Tuning an antibody against an acyl carrier protein

The target, an acyl carrier protein from Burkholderiales: MEYQTRVIQLVTEALQTAKTVTPSKLLVEELGFDSIGLLELMASVEDEFDMIVTLDEARAIRSVQQLIDAVRRHLATLVAPQAAGGAHVFAG

The starting antibody Fv: VH: EVQLQQSGPDLVKPGASVKISCKTSGYTFTRSSIHWVKQSHGKSLEWIGGIEALYDDTSYNQKFKDKATMTVDKSSSTGYMELRSLTSEDSAVYYCTRDGYNRAAKEIEEYWGQGTLVTVSS VL: DIQMTQTTSSLSASLGDRVTITCSASQGIINLLNWYQQKPDGTVKLLIYYASSLHSGVPSRFSGSGSGTDYSLTISNLEPEDIATYYCQQTYSEPSTFGGGTKLEIK

Folding the sequences together gives this model.
């Protein structure tokens, strides 16, 4: 499954309602996430993609597309090897 | 077994209104949306809009915002769509769907009603 | 609005054939694409969601693939009950839109 589609599925799983999840929708204003729901969503994204989302990053993520973009940026760091040739252990 | 039962066909006059019902039976989604779809004879499907059943939040295709009104009666698991100011261009089969996310199975579940024929005749 | 295009409106095939139906979007839709079957009696069923996820109860001879703007539905062993019209639908942006349909006939 494409990572973008998987993010859509994770948002859908975390919703309190059955609203259609589209990339342009705002997580709070349009999809109705509250503070607890957002924390649970970010935890599920962190678990799925083995990434860390700080509270400041979570606050900056307003739309589903911005969440997709955050995952894309994380995945891009995994395929960009270090020029020094040393092992790059990702945080975890 | 999940079933969506729509109200029967309507023959109506131009300028009138019609209200179509869509009742869910069997497995009930506690969190579901009802969507309405139009199919004119020999043509493709058009999304009219959707209504989220818990809080009655609606989203309409702009093309239909002045034509259709969607509502839900949660106690009877029934959705409604009223079409107003009917013209011959509104003659079509109208489908309802009900969808939701099954968290245990991690799957989308979506079911369609049998369709309701609306014929507008002058 | 995103336009969904099924360039083949009608397709004939023999029982047991492998059939591929295509669908293209006017822009990328990140696999937010459904496939539907509409039987001649008007019954509509979801077959595939997220471009490739099989809806519950759908036979495994149905599969979906694609990415970006180009998507396909494949029926690997055509059976008599597969006589239907097949529609794609994008759920990437509102309004959700459907392809024009591909009518499948069996000879």
């Amino acid at each position: 499954m494409e990572y973008q589609t998987r993010v859509i599925q994770l948002v859908t799983e975390a919703l309190q309602t059955a609203k259609t999840v589209t990339p342009s929708k705002l997580l709070v204003e349009e999809l109705g996430f509250d503070s607890i729901g957002l924390l649970e969503l970010m935890a599920s994204v962190e678990d799925e993609f083995d990434m860390i989302v700080t509270l400041d990053e979570a606050r900056a993520i307003r739309s589903v597309q911005q969440l997709i973009d955050a995952v894309r940026r994380h995945l891009a760091t995994l395929v960009a090897p270090q020029a020094a040739g040393g092992a790059h252990v990702f945080a975890g | 077994e999940v079933q969506l039962q729509q109200s029967g066909p309507d023959l109506v006059k131009p300028g009138a209104s019609v209200k179509i019902s869509c009742k869910t039976s069997g497995y009930t989604f506690t969190r579901s949306s009802i969507h309405w779809v139009k199919q004119s004879h020999g043509k493709s499907l058009e999304w009219i809009g959707g209504i989220e059943a818990l809080y009655d939040d609606t989203s309409y295709n702009q093309k239909f915002k002045d034509k259709a009104t969607m509502t839900v009666d949660k106690s009877s698991s029934t959705g409604y769509m009223e079409l107003r100011s009917l013209t011959s261009e509104d003659s079509a089969v109208y489908y309802c769907t009900r969808d939701g996310y099954n968290r245990a199975a991690k799957e989308i579940e979506e079911y369609w009603g049998q369709g309701t024929l609306v014929t507008v005749s002058s | 609005d995103i336009q969904m295009t099924q360039t083949t409106s009608s397709l004939s095939a023999s029982l047991g054939d492998r059939v591929t139906i295509t669908c293209s979007a006017s822009q990328g839709i990140i696999n937010l694409l459904n496939w539907y079957q509409q039987k001649p009696d008007g019954t509509v069923k979801l077959l595939i969601y997220y471009a490739s996820s099989l809806h519950s109860g759908v036979p495994s001879r149905f599969s979906g693939s694609g990415s970006g703007t180009d998507y396909s539905l494949t029926i690997s062993n055509l059976e008599p009950e597969d006589i239907a019209t097949y529609y794609c639908q994008q759920t990437y942006s509102e309004p959700s839109t459907f392809g024009g349909g591909t009518k499948l006939e069996i000879k």

Antibody residues are marked HC (heavy chain) or LC (light chain), and unmarked residues are the target's. Numbering runs sequentially along each chain. Every structure and binding outcome here is computed, not measured.

The site covers a helical stretch from Q4 to A14 and the loop that follows, out to K25. The LC starts out against Q4, T5, I8, Q9, P23 and K25, while the HC meets Q9, T12, E13 and the run from L15 to K19.

Does HC Y55K damage binding? It doesn't; predicted binding improves. In CDR-H2, the tyrosine rests against T17, and so does the lysine that replaces it. The ring seems dispensable, though the contacts don't explain the gain. The mutation is carried forward.

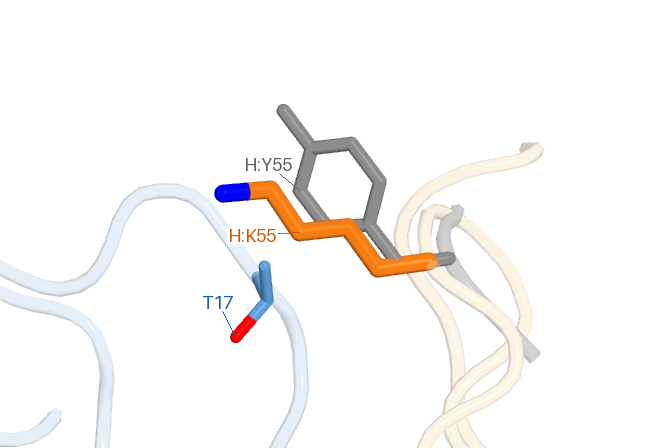
HC Y55K beside T17, with the old side chain in gray, the new one in orange and target residues in blue. Throughout, dashed lines are the polar contacts of just the one model drawn; the text follows the consensus of the predictions, so the two can differ.

Which direction does binding move with LC L32V + LC E94R? Sharply downward, the prediction says. LC L32 had covered I8, and LC E94 had formed a salt bridge with K25. The antibody now docks differently, with the valine against R59 and the arginine paired with D56. A shortened side chain and a reversed charge could each unseat it, and this step can't separate them.

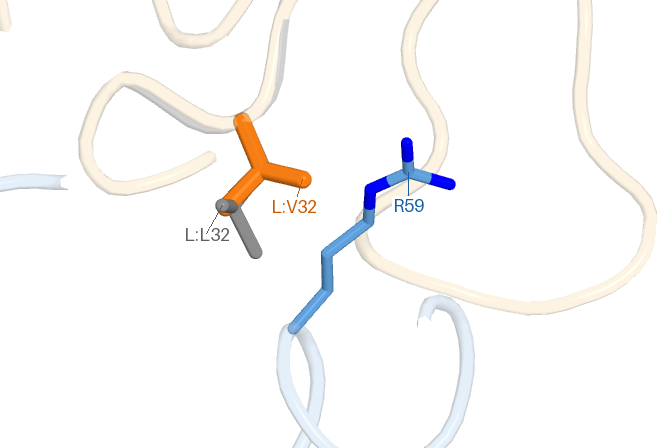
LC L32V with R59, the old binder laid onto the new pose.

Should HC D57W count as a gain in binding? No, it is predicted to lose binding. The aspartate's salt bridge with K19 disappears, and the tryptophan lies against E29, E30 and G32. The pose shifts, making some new contacts but breaking the hydrogen bond from HC S33 to the A18 backbone. Added bulk appears a poor trade for the charge pair.

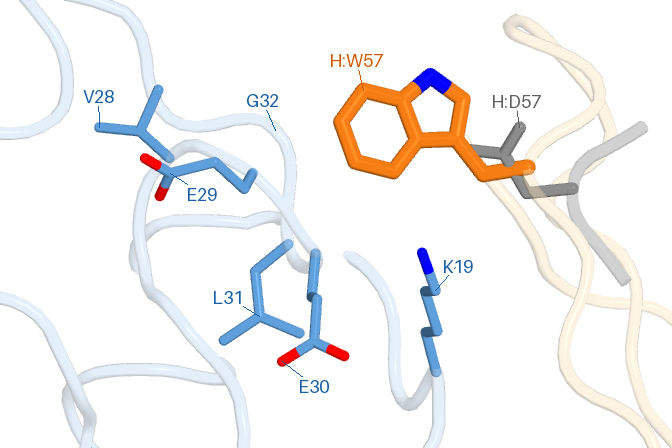
HC D57W with K19 and the stretch from V28 to G32.

What is the expected outcome of LC I30L? Binding is likely to be far weaker than in the best design so far. Like the isoleucine, the leucine touches Q4 and keeps a backbone hydrogen bond to T5, and it also reaches P23. Nothing in these contacts accounts for such a drop.

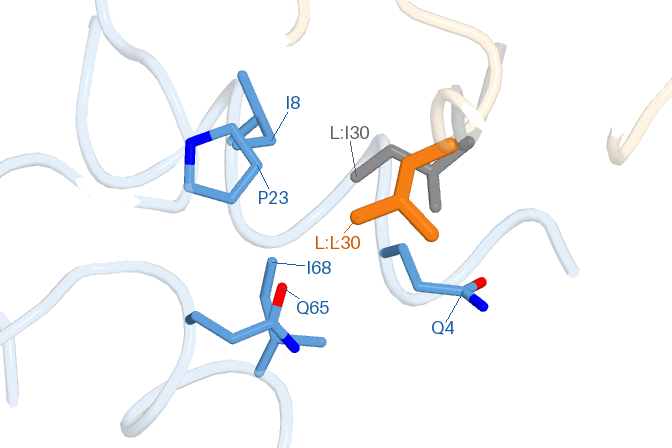
LC I30L among Q4, I8, P23, Q65 and I68.

Does the LC I30V variant bind more tightly or more loosely? Much more loosely, as modelled. Valine preserves the Q4 and T5 contacts, but HC Y101 loses its hydrogen bond and packing with Q9. Isoleucine's exact shape in CDR-L1 may help seat the wider interface.

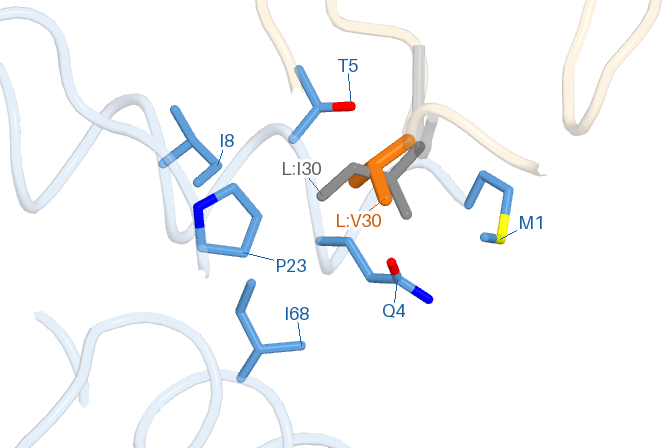
LC I30V with nearby Q4, T5, I8 and P23.

Does LC L32T harm binding? It does; predicted binding suffers badly. Leucine offered I8 a hydrophobic partner, while the smaller, polar threonine leaves the complex without a reliable pose. This spot probably needs leucine's reach and greasy surface.

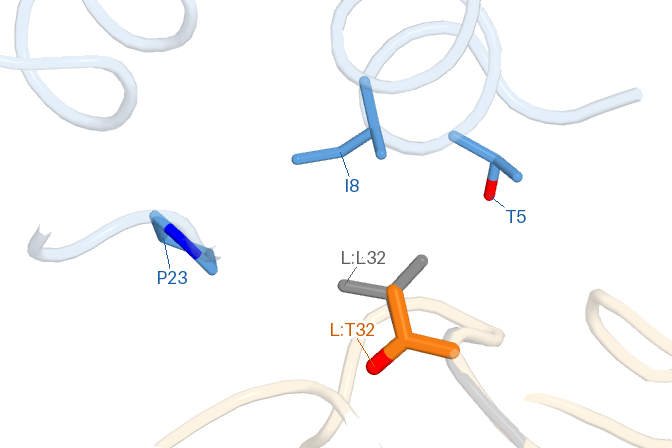
LC L32T laid onto the earlier design's pose, near T5, I8 and P23.

Which way does HC E52H move binding? Steeply down in the prediction. The glutamate in CDR-H2 lies along T17, A18 and K19. With histidine, no convincing arrangement emerges, perhaps because a largely neutral ring suits this lysine-bearing loop poorly.

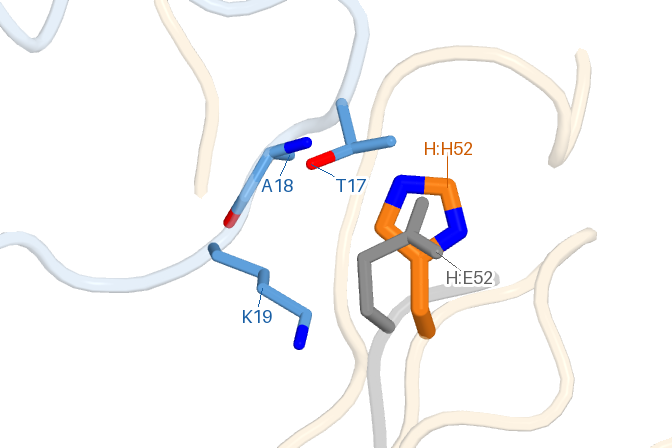
HC E52H laid onto the earlier design's pose, beside T17, A18 and K19.

Is HC E52L a gain-of-binding mutation? No, the computed loss is large. Leucine also fails to give a dependable pose in place of the glutamate's contacts with T17 to K19. Both replacements remove the acid, which suggests that it matters here.

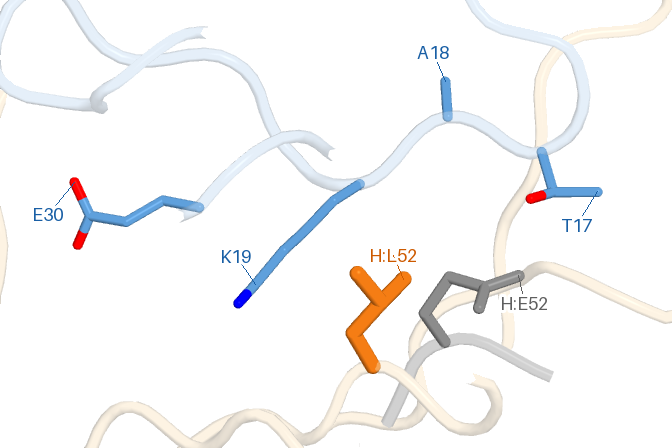
HC E52L with T17, A18, K19 and E30.

How is LC Y50L expected to compare with the best design so far? Binding is likely much impaired. The CDR-L2 tyrosine spans T5 and Q9, whereas leucine reaches only Q9, and HC Y101 lets go of Q9 too. The broad ring may both cover the helix and steady its neighbors.

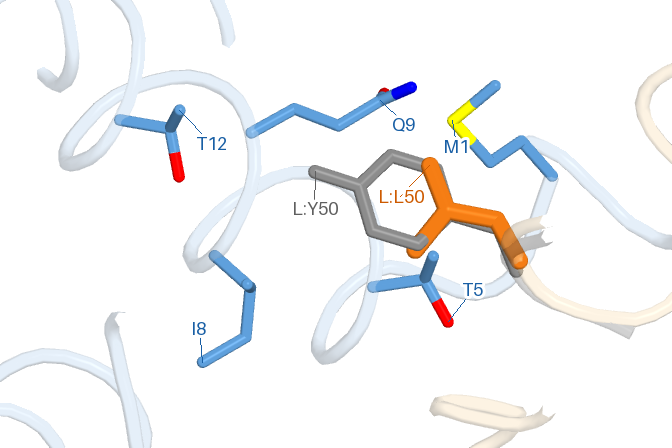
LC Y50L facing T5, I8, Q9 and T12.

Would LC I30Y make the grip tighter or looser? Far looser, by prediction. The isoleucine's contacts with Q4 and T5 give way to a complex that can't be placed with confidence. With a smaller residue, an isomer and a larger residue all faring badly, the fit here looks very shape-specific.

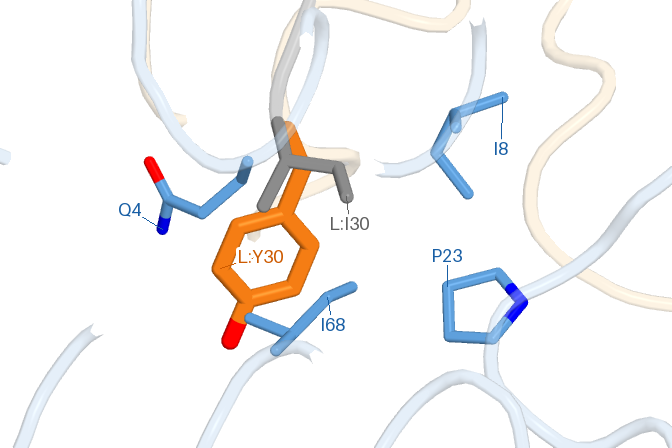
LC I30Y laid onto the earlier design's pose, near Q4, I8, P23 and I68.

Does HC Y101F hurt binding? It does; modelled binding falls. This CDR-H3 ring still sits against T12 and E13, but without the hydroxyl it loses its hydrogen bonds to Q9 and E13, along with its packing on Q9. That polar tip seems to earn its place.

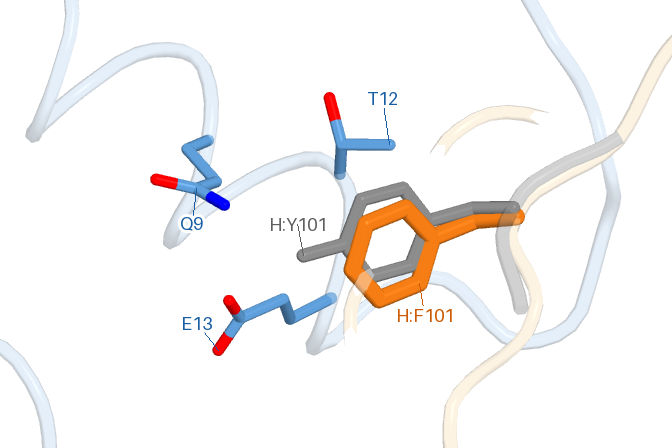
HC Y101F with Q9, T12 and E13.

Where does binding go with HC E52D? Upward, the prediction says. Aspartate keeps the glutamate's contacts with T17 and K19 and turns simple packing on A18 into a hydrogen bond with its backbone. HC S33 also settles against A18. Unlike histidine and leucine, aspartate retains the acid, and its shorter reach seems to position it better. The mutation joins HC Y55K.

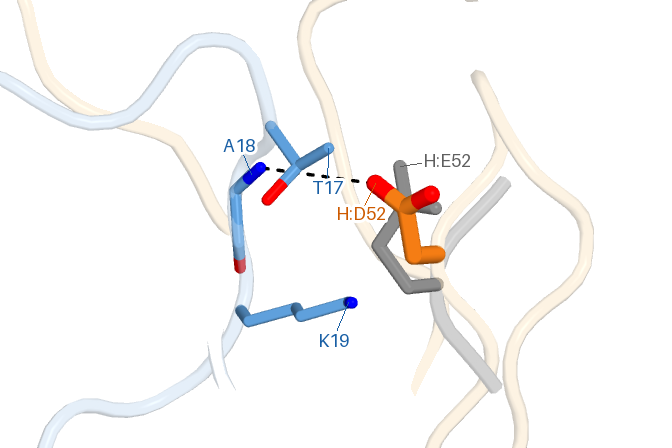
HC E52D beside T17, A18 and K19.

Should HC D99Y + LC S96L be considered a gain? Yes, the pair is predicted to gain binding. In CDR-H3, an aspartate that only grazed A18 becomes a tyrosine lying against it. In CDR-L3, a serine with no lasting contact becomes a leucine touching T20. Filling these gaps plausibly outweighs the loss of the HC Y101 hydrogen bond to E13, though neither mutation can be credited alone. Both are kept.

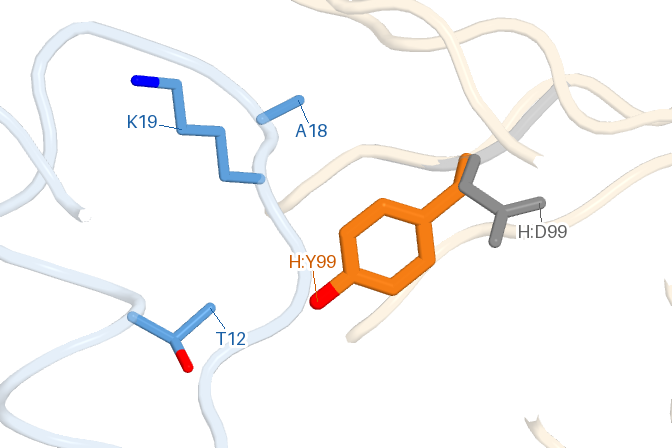
HC D99Y with T12, A18 and K19.

What should we expect from HC S33F? Binding is likely far poorer. The CDR-H1 serine hydrogen bonds to the A18 backbone, while phenylalanine can only press against A18 and K19. HC D52 loses its bond to A18, HC L54 its contact with Q16, and HC Y101 its bond to Q9. The ring probably pries the surfaces apart.

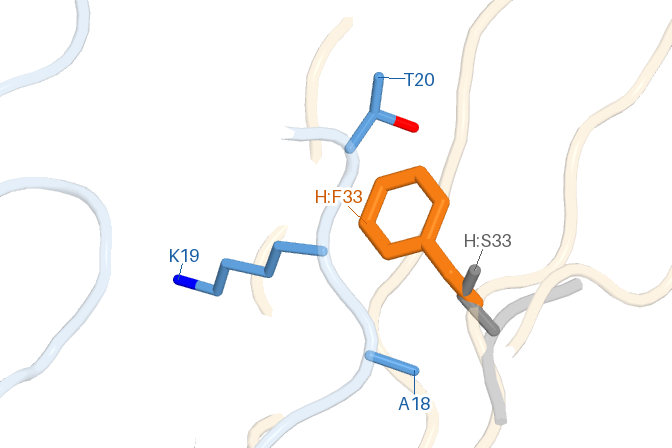
HC S33F against A18, K19 and T20.

Is binding tighter or looser with HC R31I + LC Y50N? It is predicted to be much looser. HC position 31 only brushes A18 with either side chain. The LC asparagine keeps the tyrosine's contact with T5 but misses Q9, while HC Y101 leaves Q9 and HC L54 leaves Q16. The echo of LC Y50L points toward the missing ring, but HC R31I may contribute.

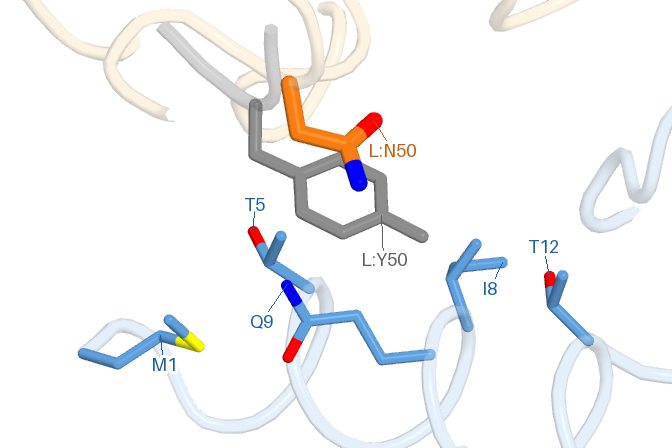
LC Y50N facing T5, I8, Q9 and T12.

Does LC Y92F damage binding? It doesn't; computed binding is about the same. Either ring rests on P23, a common pairing of aromatic and proline, so the hydroxyl appears to add little. With no clear gain, the tyrosine stays.

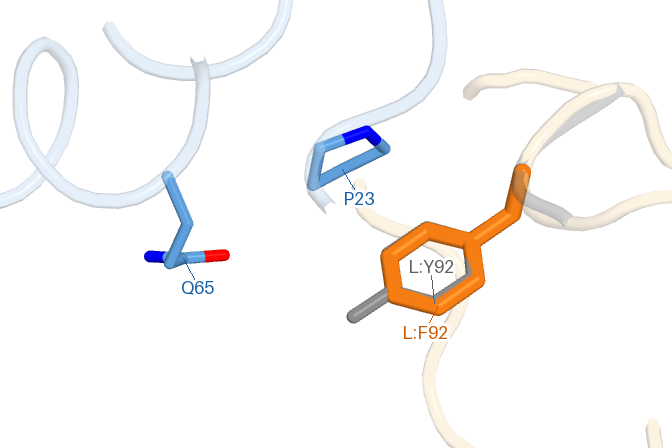
LC Y92F with P23 and Q65.

Which direction does LC L96Y take binding? Downward, as modelled. Tyrosine keeps leucine's contact with T20, extends to T22 and hydrogen bonds to K25. Yet HC L54 loses Q16 and HC Y101 loses Q9, suggesting that the larger side chain nudges the HC out of position. The leucine stays.

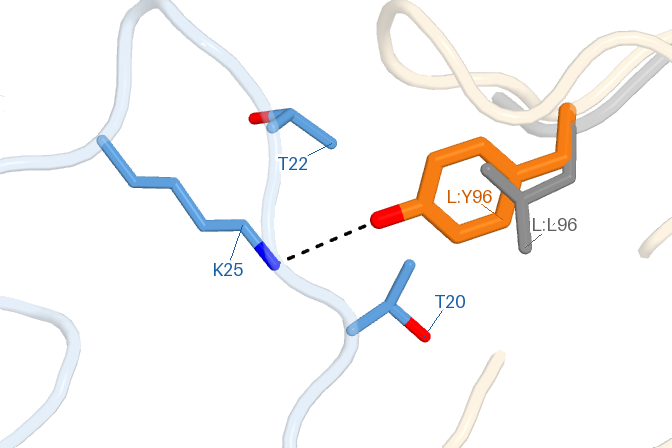
LC L96Y with T20, T22 and K25.

The best design overall is HC E52D + HC Y55K + HC D99Y + LC S96L. It is predicted to bind far better than the starting antibody, with a confidently modelled interface.

Its sequence: VH: EVQLQQSGPDLVKPGASVKISCKTSGYTFTRSSIHWVKQSHGKSLEWIGGIDALKDDTSYNQKFKDKATMTVDKSSSTGYMELRSLTSEDSAVYYCTRYGYNRAAKEIEEYWGQGTLVTVSS VL: DIQMTQTTSSLSASLGDRVTITCSASQGIINLLNWYQQKPDGTVKLLIYYASSLHSGVPSRFSGSGSGTDYSLTISNLEPEDIATYYCQQTYSEPLTFGGGTKLEIK

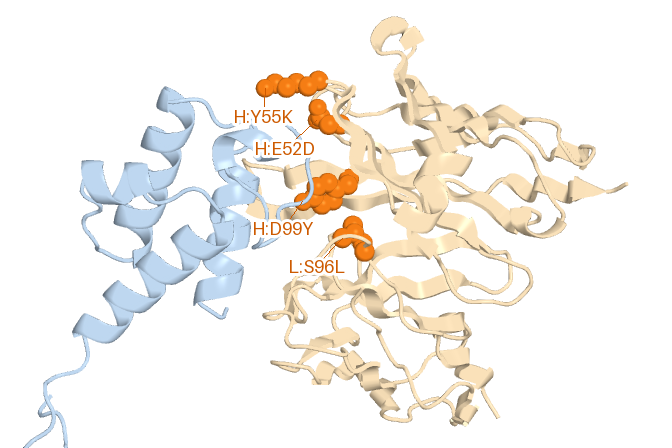
The final complex, with the target in pale blue, the antibody in pale orange and the side chains that differ from the start as orange spheres.

So what does this target want? Along the helix, the predictions favor closely fitted side chains: isoleucine at LC 30 by Q4 and T5, leucine at LC 32 on I8, and tyrosines at LC 50 and HC 101 around Q9. HC R103 bonds to the backbone of E13 and L15, and HC K106 pairs with E13, though neither was varied.

Along the loop, they favor small polar residues, HC S33 and HC D52, bonding to the A18 backbone, with lysine at HC 55 beside T17. Acids at HC 57 and LC 94 meet K19 and K25. Tyrosine at HC 99 and leucine at LC 96 together cover A18 and T20, and either tyrosine or phenylalanine at LC 92 serves for P23.

The predictions argue against reshaping the helix contacts, removing the acids near K19, or putting large rings at HC 33, HC 57 or LC 96. Above all, they warn against new local contacts that cost the antibody its hold on Q9 or the A18 backbone.